Designing a nanobody against a GAF domain-containing protein

The surface covered by the binder runs from the end of a short helix, through the loop that follows, to nearby strands and a turn carrying both acidic and basic side chains. It belongs to a GAF domain-containing protein from Actinomycetes, and the binder is a nanobody of 118 residues.

Target sequence: MTRPELSVARAFADLADALVDDFDLIDFLHLVAVRSQQSLGVDAVGILLADNHGGLNVVAASSEAARLLELFQLQAAEGPCLECYLSGTTVSSPDLAAEARWPRFVTHALKAGYRGVHAVPMRLHDTTIGGIDCAR

Starting nanobody: EVQLQESGGGLVQAGGSLRLSCAASGSISSYLQGGWYRQAPGKQREVVAVIRSGGLPLYVDSVKGRFTISRDNAKNTVYLQMNSLKPEDTAVYYCNVQTRENPDELEWGKGTLVTVSS

None of these binders has been made or assayed, so every structure and outcome here is a prediction. Residues are numbered sequentially along each chain, without an antibody numbering scheme. All replacements are in the binder, and each is compared with the working design, the best one up to that point.

Problem: What does R52H, in CDR2, do to the starting design?

Solution: Predicted binding is reduced. R52 donates a hydrogen bond to the backbone of target Y85, in the helix, and the shorter, stiffer histidine may not reach as far. The variant has no reliable pose, so its contacts are unknown.

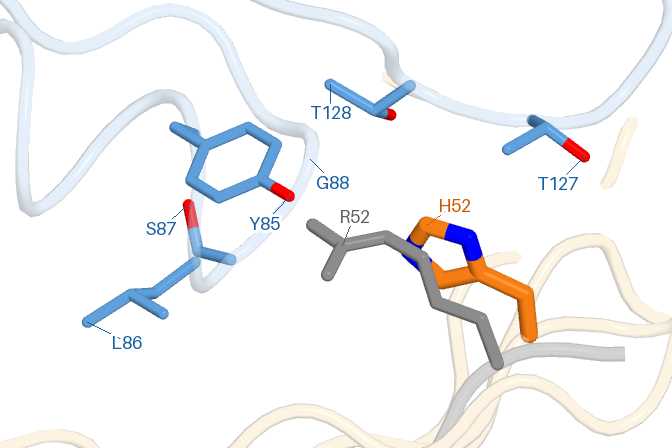
R52H near target Y85 to G88, T127 and T128, with the old side chain gray, the new one orange and target residues blue. These views use one predicted model apiece and draw its polar contacts as dashes; some don't hold up in repeat predictions, and the text doesn't count them.

Problem: How does V50D, also in CDR2, compare?

Solution: It is expected to be a much weaker binder, and its placement is uncertain. V50 only grazes target L86, but a carboxylate beside that leucine would probably shed water without finding a polar partner.

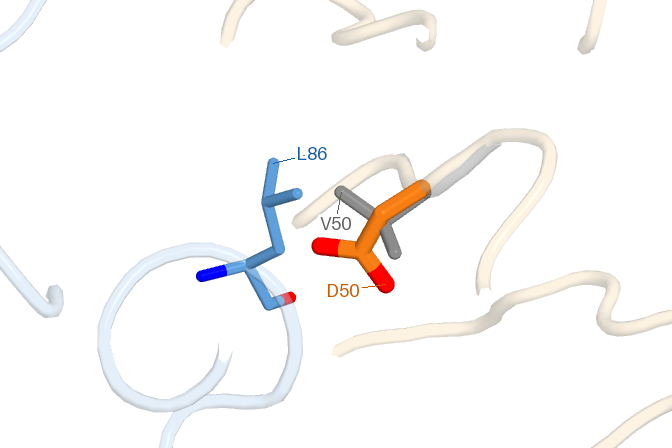
V50D, overlaid on the earlier design's pose, with target L86.

Problem: What follows from L32R, which puts a positive charge in CDR1?

Solution: It is predicted to boost binding and becomes the working design. L32 rests against target D126, in the turn. Arginine keeps that contact and adds a salt bridge, a likely benefit, although it also lies against the similarly charged target R123. Elsewhere, binder R52 and D104 gain hydrogen bonds to the backbone of target T128 and T90, respectively.

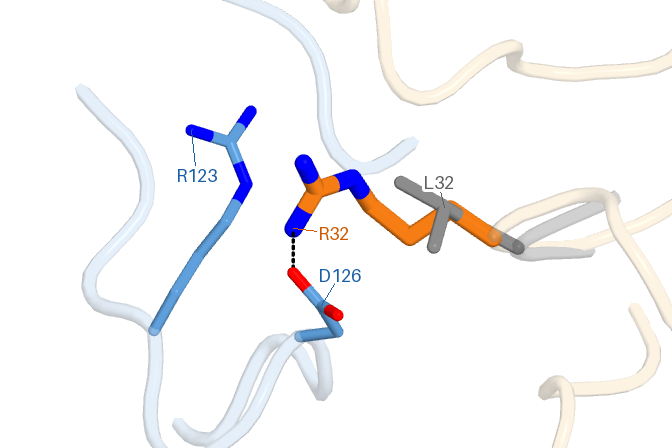
L32R with target R123 and D126.

Problem: What happens when that position changes again, with R32M?

Solution: Computed binding goes up, and methionine is carried forward. It still packs against target D126, while the salt bridge and the contact with target R123 disappear, as does binder D104's bond to the T90 backbone. Relief from charge repulsion may outweigh these losses. The contacts at this position do not explain why methionine surpasses the original leucine.

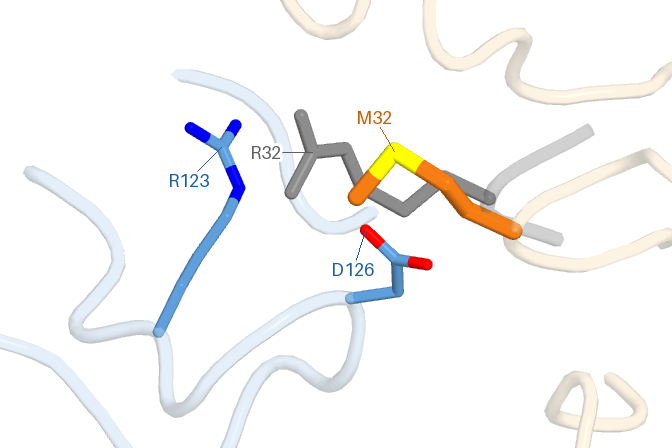
R32M with target R123 and D126.

Problem: How does the neighboring CDR1 position respond to Q33K?

Solution: Predicted binding is sharply reduced, with no dependable pose. In the working design, Q33 hydrogen bonds to the backbone of target L86 and S87. Lysine can donate hydrogen bonds too, but its extra length and full charge may be hard to accommodate against the helix.

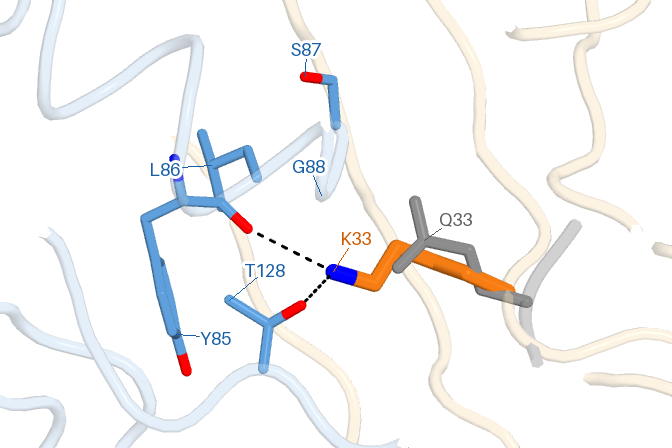
Q33K with target Y85 to G88 and T128.

Problem: What is the effect of removing a CDR3 side chain with L106G?

Solution: The replacement is predicted to weaken binding. L106 packs against target T89, in the loop after the helix, whereas glycine makes no lasting contact. Binder V47 picks up a contact with target S87, but binder Q33 loses its bond to L86. The leucine probably provides useful nonpolar cover for the threonine.

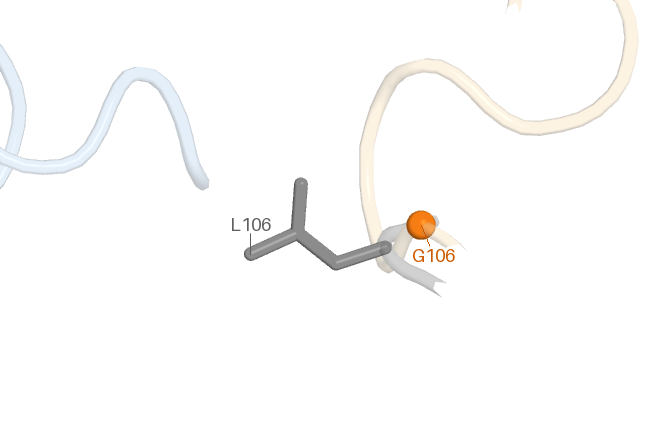
L106G, with the old binder overlaid on the new pose and no target residue near enough to draw.

Problem: What does a small polar residue do in CDR2, with R52S?

Solution: Computed binding goes down steeply, and the variant cannot be placed with confidence. R52 now hydrogen bonds to the backbone of target Y85, L86 and T128, spanning helix and strand. Serine is probably too short to reach either.

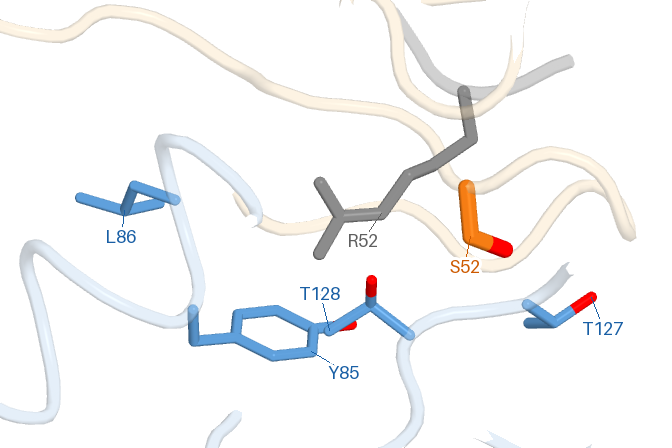
R52S with target Y85, L86, T127 and T128.

Problem: How does L106I, a swap between isomers, fare in CDR3?

Solution: It is predicted to diminish binding greatly, leaving the pose unresolved. Isoleucine is as hydrophobic as leucine but branches next to the backbone, which could disturb the loop or its fit against target T89. The contacts do not show why this costs more than glycine.

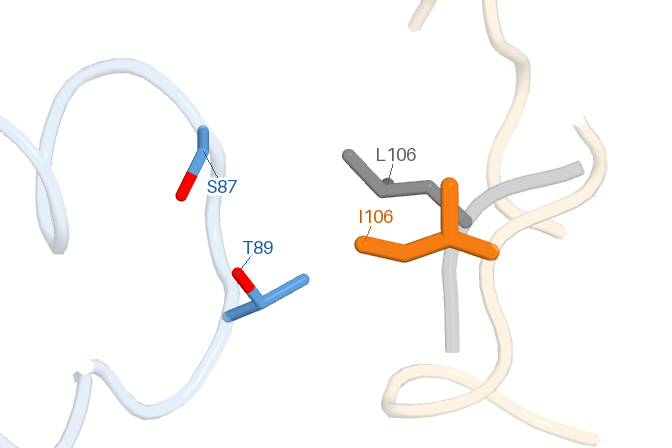
L106I with target S87 and T89.

Problem: What comes of making a CDR2 position nonpolar with R52L?

Solution: Predicted binding is greatly reduced, and no trustworthy pose emerges. A leucine side chain cannot form arginine's hydrogen bonds to the backbone of target Y85, L86 and T128. Together with histidine and serine, this suggests that the site needs both reach and a polar tip.

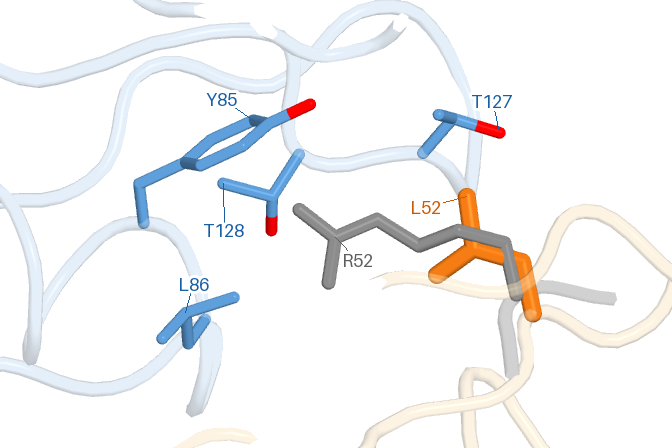
R52L, overlaid on the earlier design's pose, with target Y85, L86, T127 and T128.

Problem: What does D104Y, an aromatic replacement in CDR3, bring?

Solution: The design is expected to be a far weaker binder. D104 forms salt bridges with target R10 and R123. Tyrosine removes the charge and adds a bulky ring, and both may hurt, though the pose is too uncertain to tell.

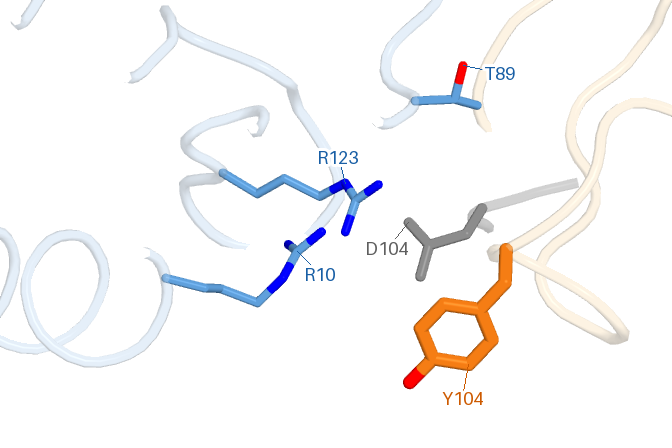
D104Y, overlaid on the earlier design's pose, with target R10, T89 and R123.

Problem: What happens with V50L, a larger hydrophobic residue in CDR2?

Solution: Computed binding goes down by a large margin, and the pose is in doubt. In the working design V50 packs against target L86, and leucine may crowd that contact or the binder's own neighboring side chains. Given the aspartate result, the position seems to favor something both small and nonpolar.

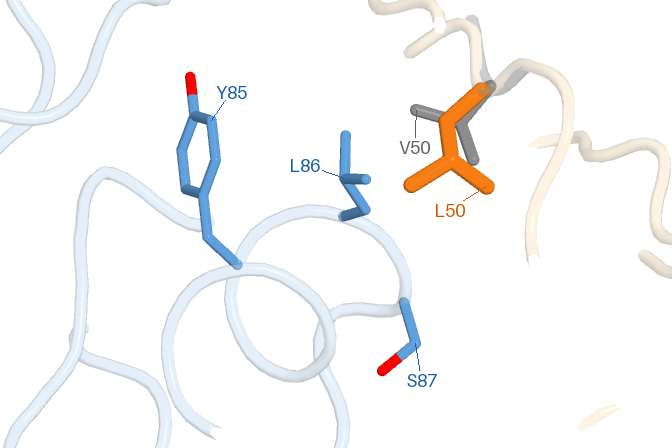
V50L, overlaid on the earlier design's pose, with target Y85, L86 and S87.

Problem: How does E105N, which removes a CDR3 charge, compare?

Solution: Predicted binding is essentially unchanged, and E105 stays. The glutamate only brushes target T89, and asparagine has no persistent contact, so this side chain probably contributes little. Elsewhere, binder D104 gains hydrogen bonds to target T90, while binder Q33 loses its bond to L86.

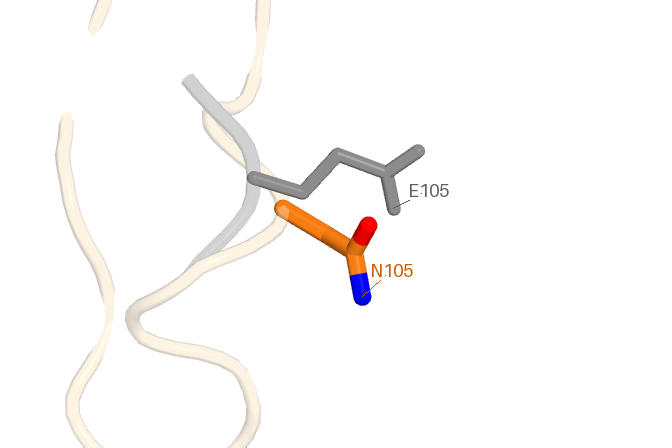
E105N, with no target residue near enough to draw.

Problem: What is the effect of exchanging the CDR3 proline, with P103N?

Solution: It is predicted to weaken binding severely, and the model finds no convincing pose. P103 makes only glancing contact with target G88, T89 and R123, too little to explain the loss. Proline restricts the backbone, so it may hold the loop in a shape that presents binder D104.

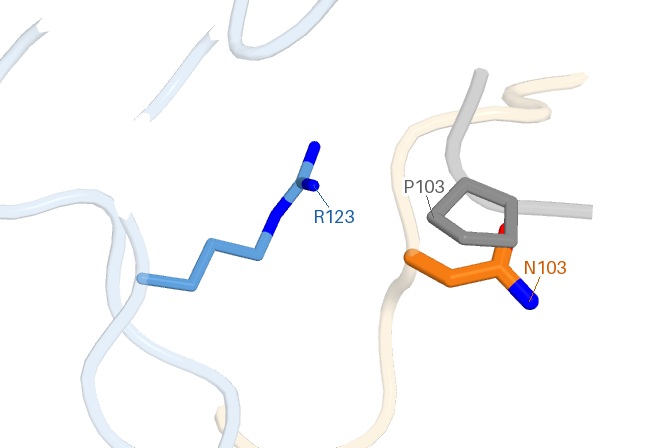
P103N with target R123.

Problem: And what does an acidic residue do there, with P103E?

Solution: Predicted binding is again much reduced, with an uncertain pose. Glutamate could in principle pair with target R123, but like asparagine it lacks proline's ring. Both results fit the idea that loop shape matters more here than an available polar group.

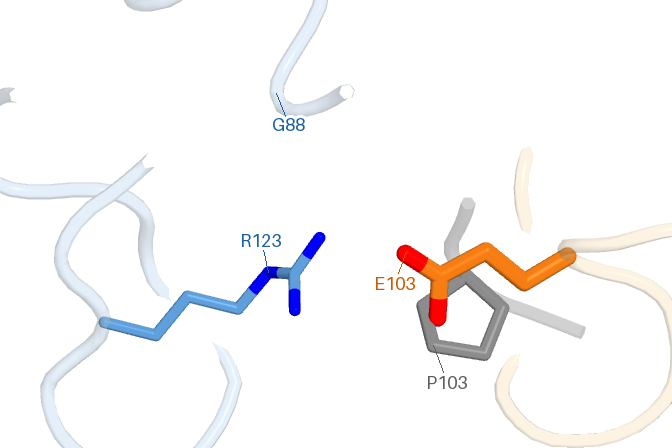
P103E, overlaid on the earlier design's pose, with target G88 and R123.

Problem: What follows from D104N, which turns a CDR3 acid into its amide?

Solution: Computed binding goes down. The salt bridges to target R10 and R123 give way to a hydrogen bond with R123, and binder Q44, in the framework, loses contact with target R101. Since asparagine is about the size of aspartate, the negative charge itself appears useful. Keeping the size may be why it costs less than tyrosine.

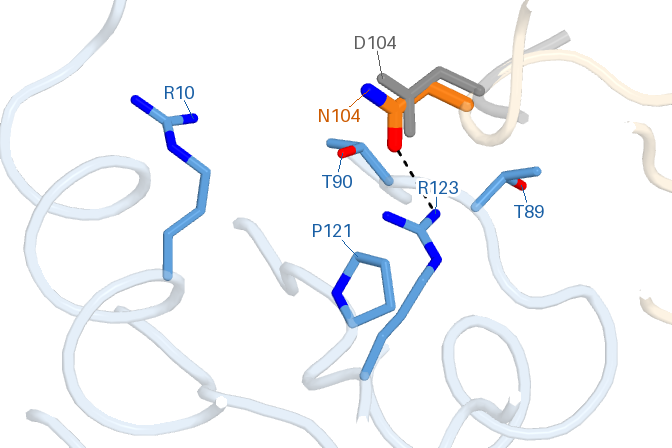
D104N with target R10, T89, T90, P121 and R123.

Problem: How does R52Q, a neutral amide in CDR2, fare?

Solution: It is predicted to strengthen binding and joins M32 in the working design. Glutamine keeps the hydrogen bond to the target T128 backbone and gives up those to Y85 and L86. Binder S53 now packs against target D126 and binder D104 hydrogen bonds to the side chain and backbone of T90, while binder Q44 loses contact with R101. Glutamine seems to offer the flexible, polar reach that histidine, serine and leucine lack, and its smaller size than arginine may let the interface settle.

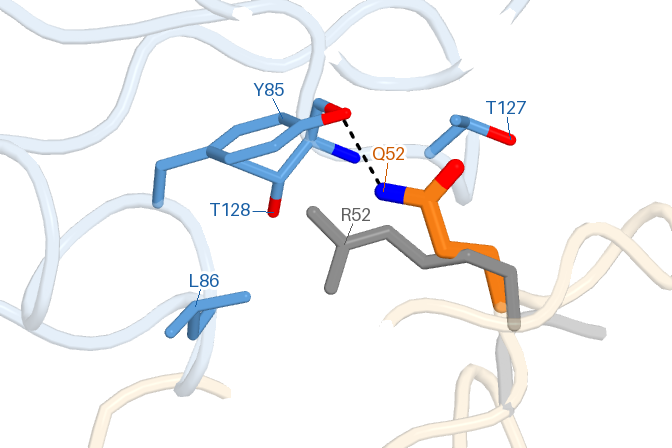
R52Q with target Y85, L86, T127 and T128.

Problem: What does shortening a CDR3 side chain with R100S do?

Solution: The replacement is predicted to diminish binding. R100 lies against target D126 and forms a salt bridge with it, whereas serine holds no stable contact. Binder S53 gains hydrogen bonds to target T127 and the D126 backbone, and binder D104 regains its salt bridge to R10, but these apparently do not make up for the lost pairing.

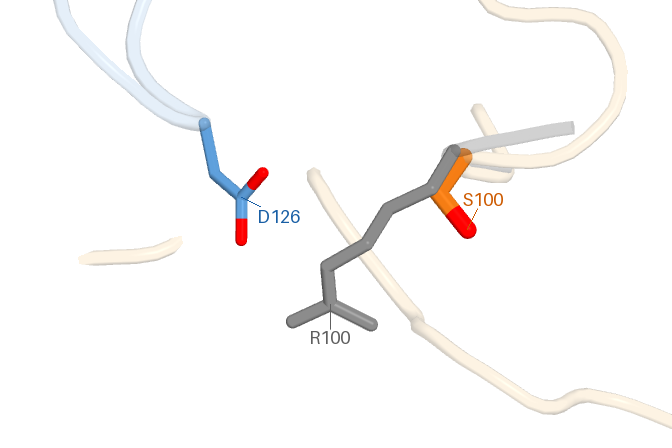
R100S with target D126.

Problem: What happens when the CDR1 amide is shortened, with Q33N?

Solution: Predicted binding is about the same, so Q33 is kept. Asparagine loses the hydrogen bonds to the backbone of target L86 and S87 and only skims L86, S87 and G88. Those bonds therefore seem dispensable, which suggests that lysine's trouble lies in its charge or length.

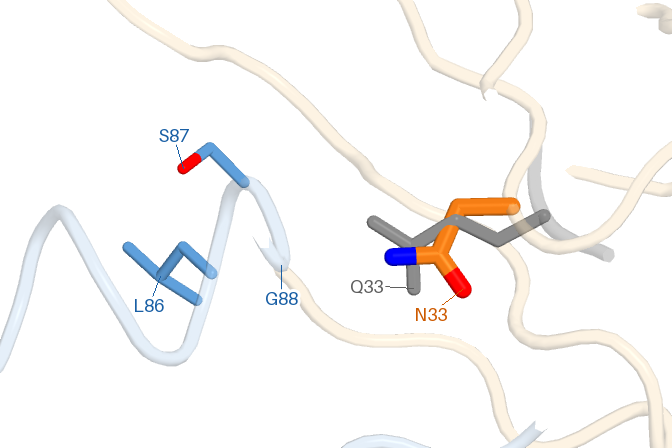
Q33N with target L86, S87 and G88.

The best design overall carries L32M/R52Q. It is expected to be a much stronger binder than the starting nanobody, and its interface is modelled with confidence.

Final nanobody: EVQLQESGGGLVQAGGSLRLSCAASGSISSYMQGGWYRQAPGKQREVVAVIQSGGLPLYVDSVKGRFTISRDNAKNTVYLQMNSLKPEDTAVYYCNVQTRENPDELEWGKGTLVTVSS

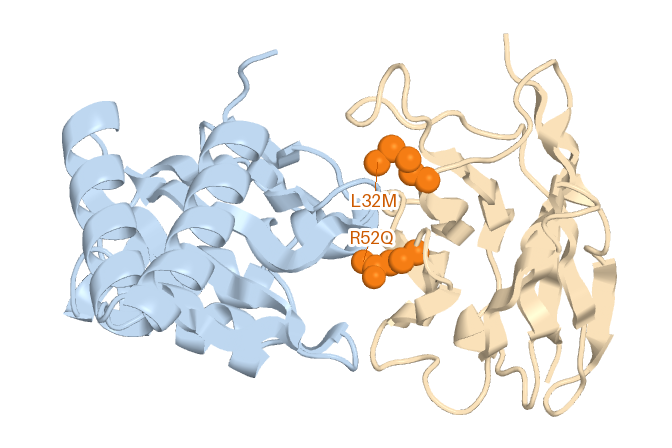
The whole final complex, with the target pale blue, the binder pale orange and the side chains of L32M/R52Q as orange spheres.

Around the target's helix, the predictions favor nonpolar cover for L86, supplied by binder V47, V50 and L58, and a small side chain at position 50. They favor a neutral amide at binder position 33, and glutamine at 52 to reach the backbone of target T128. Binder Q98 also bonds to the target G88 backbone, though it, V47 and L58 are never varied.

On the charged side, the predictions favor binder R100 paired with target D126, with a neutral methionine at 32 packed against the same residue. Binder D104 suits target R123 and T90 despite lying near the acidic target E5, and CDR3 does best with proline at 103 and leucine at 106, over target T89. The changes to avoid are charge or extra bulk at 50, lysine at 33, short, rigid or nonpolar side chains at 52, loss of charge at 100 or 104, loss of the proline, and glycine or isoleucine at 106.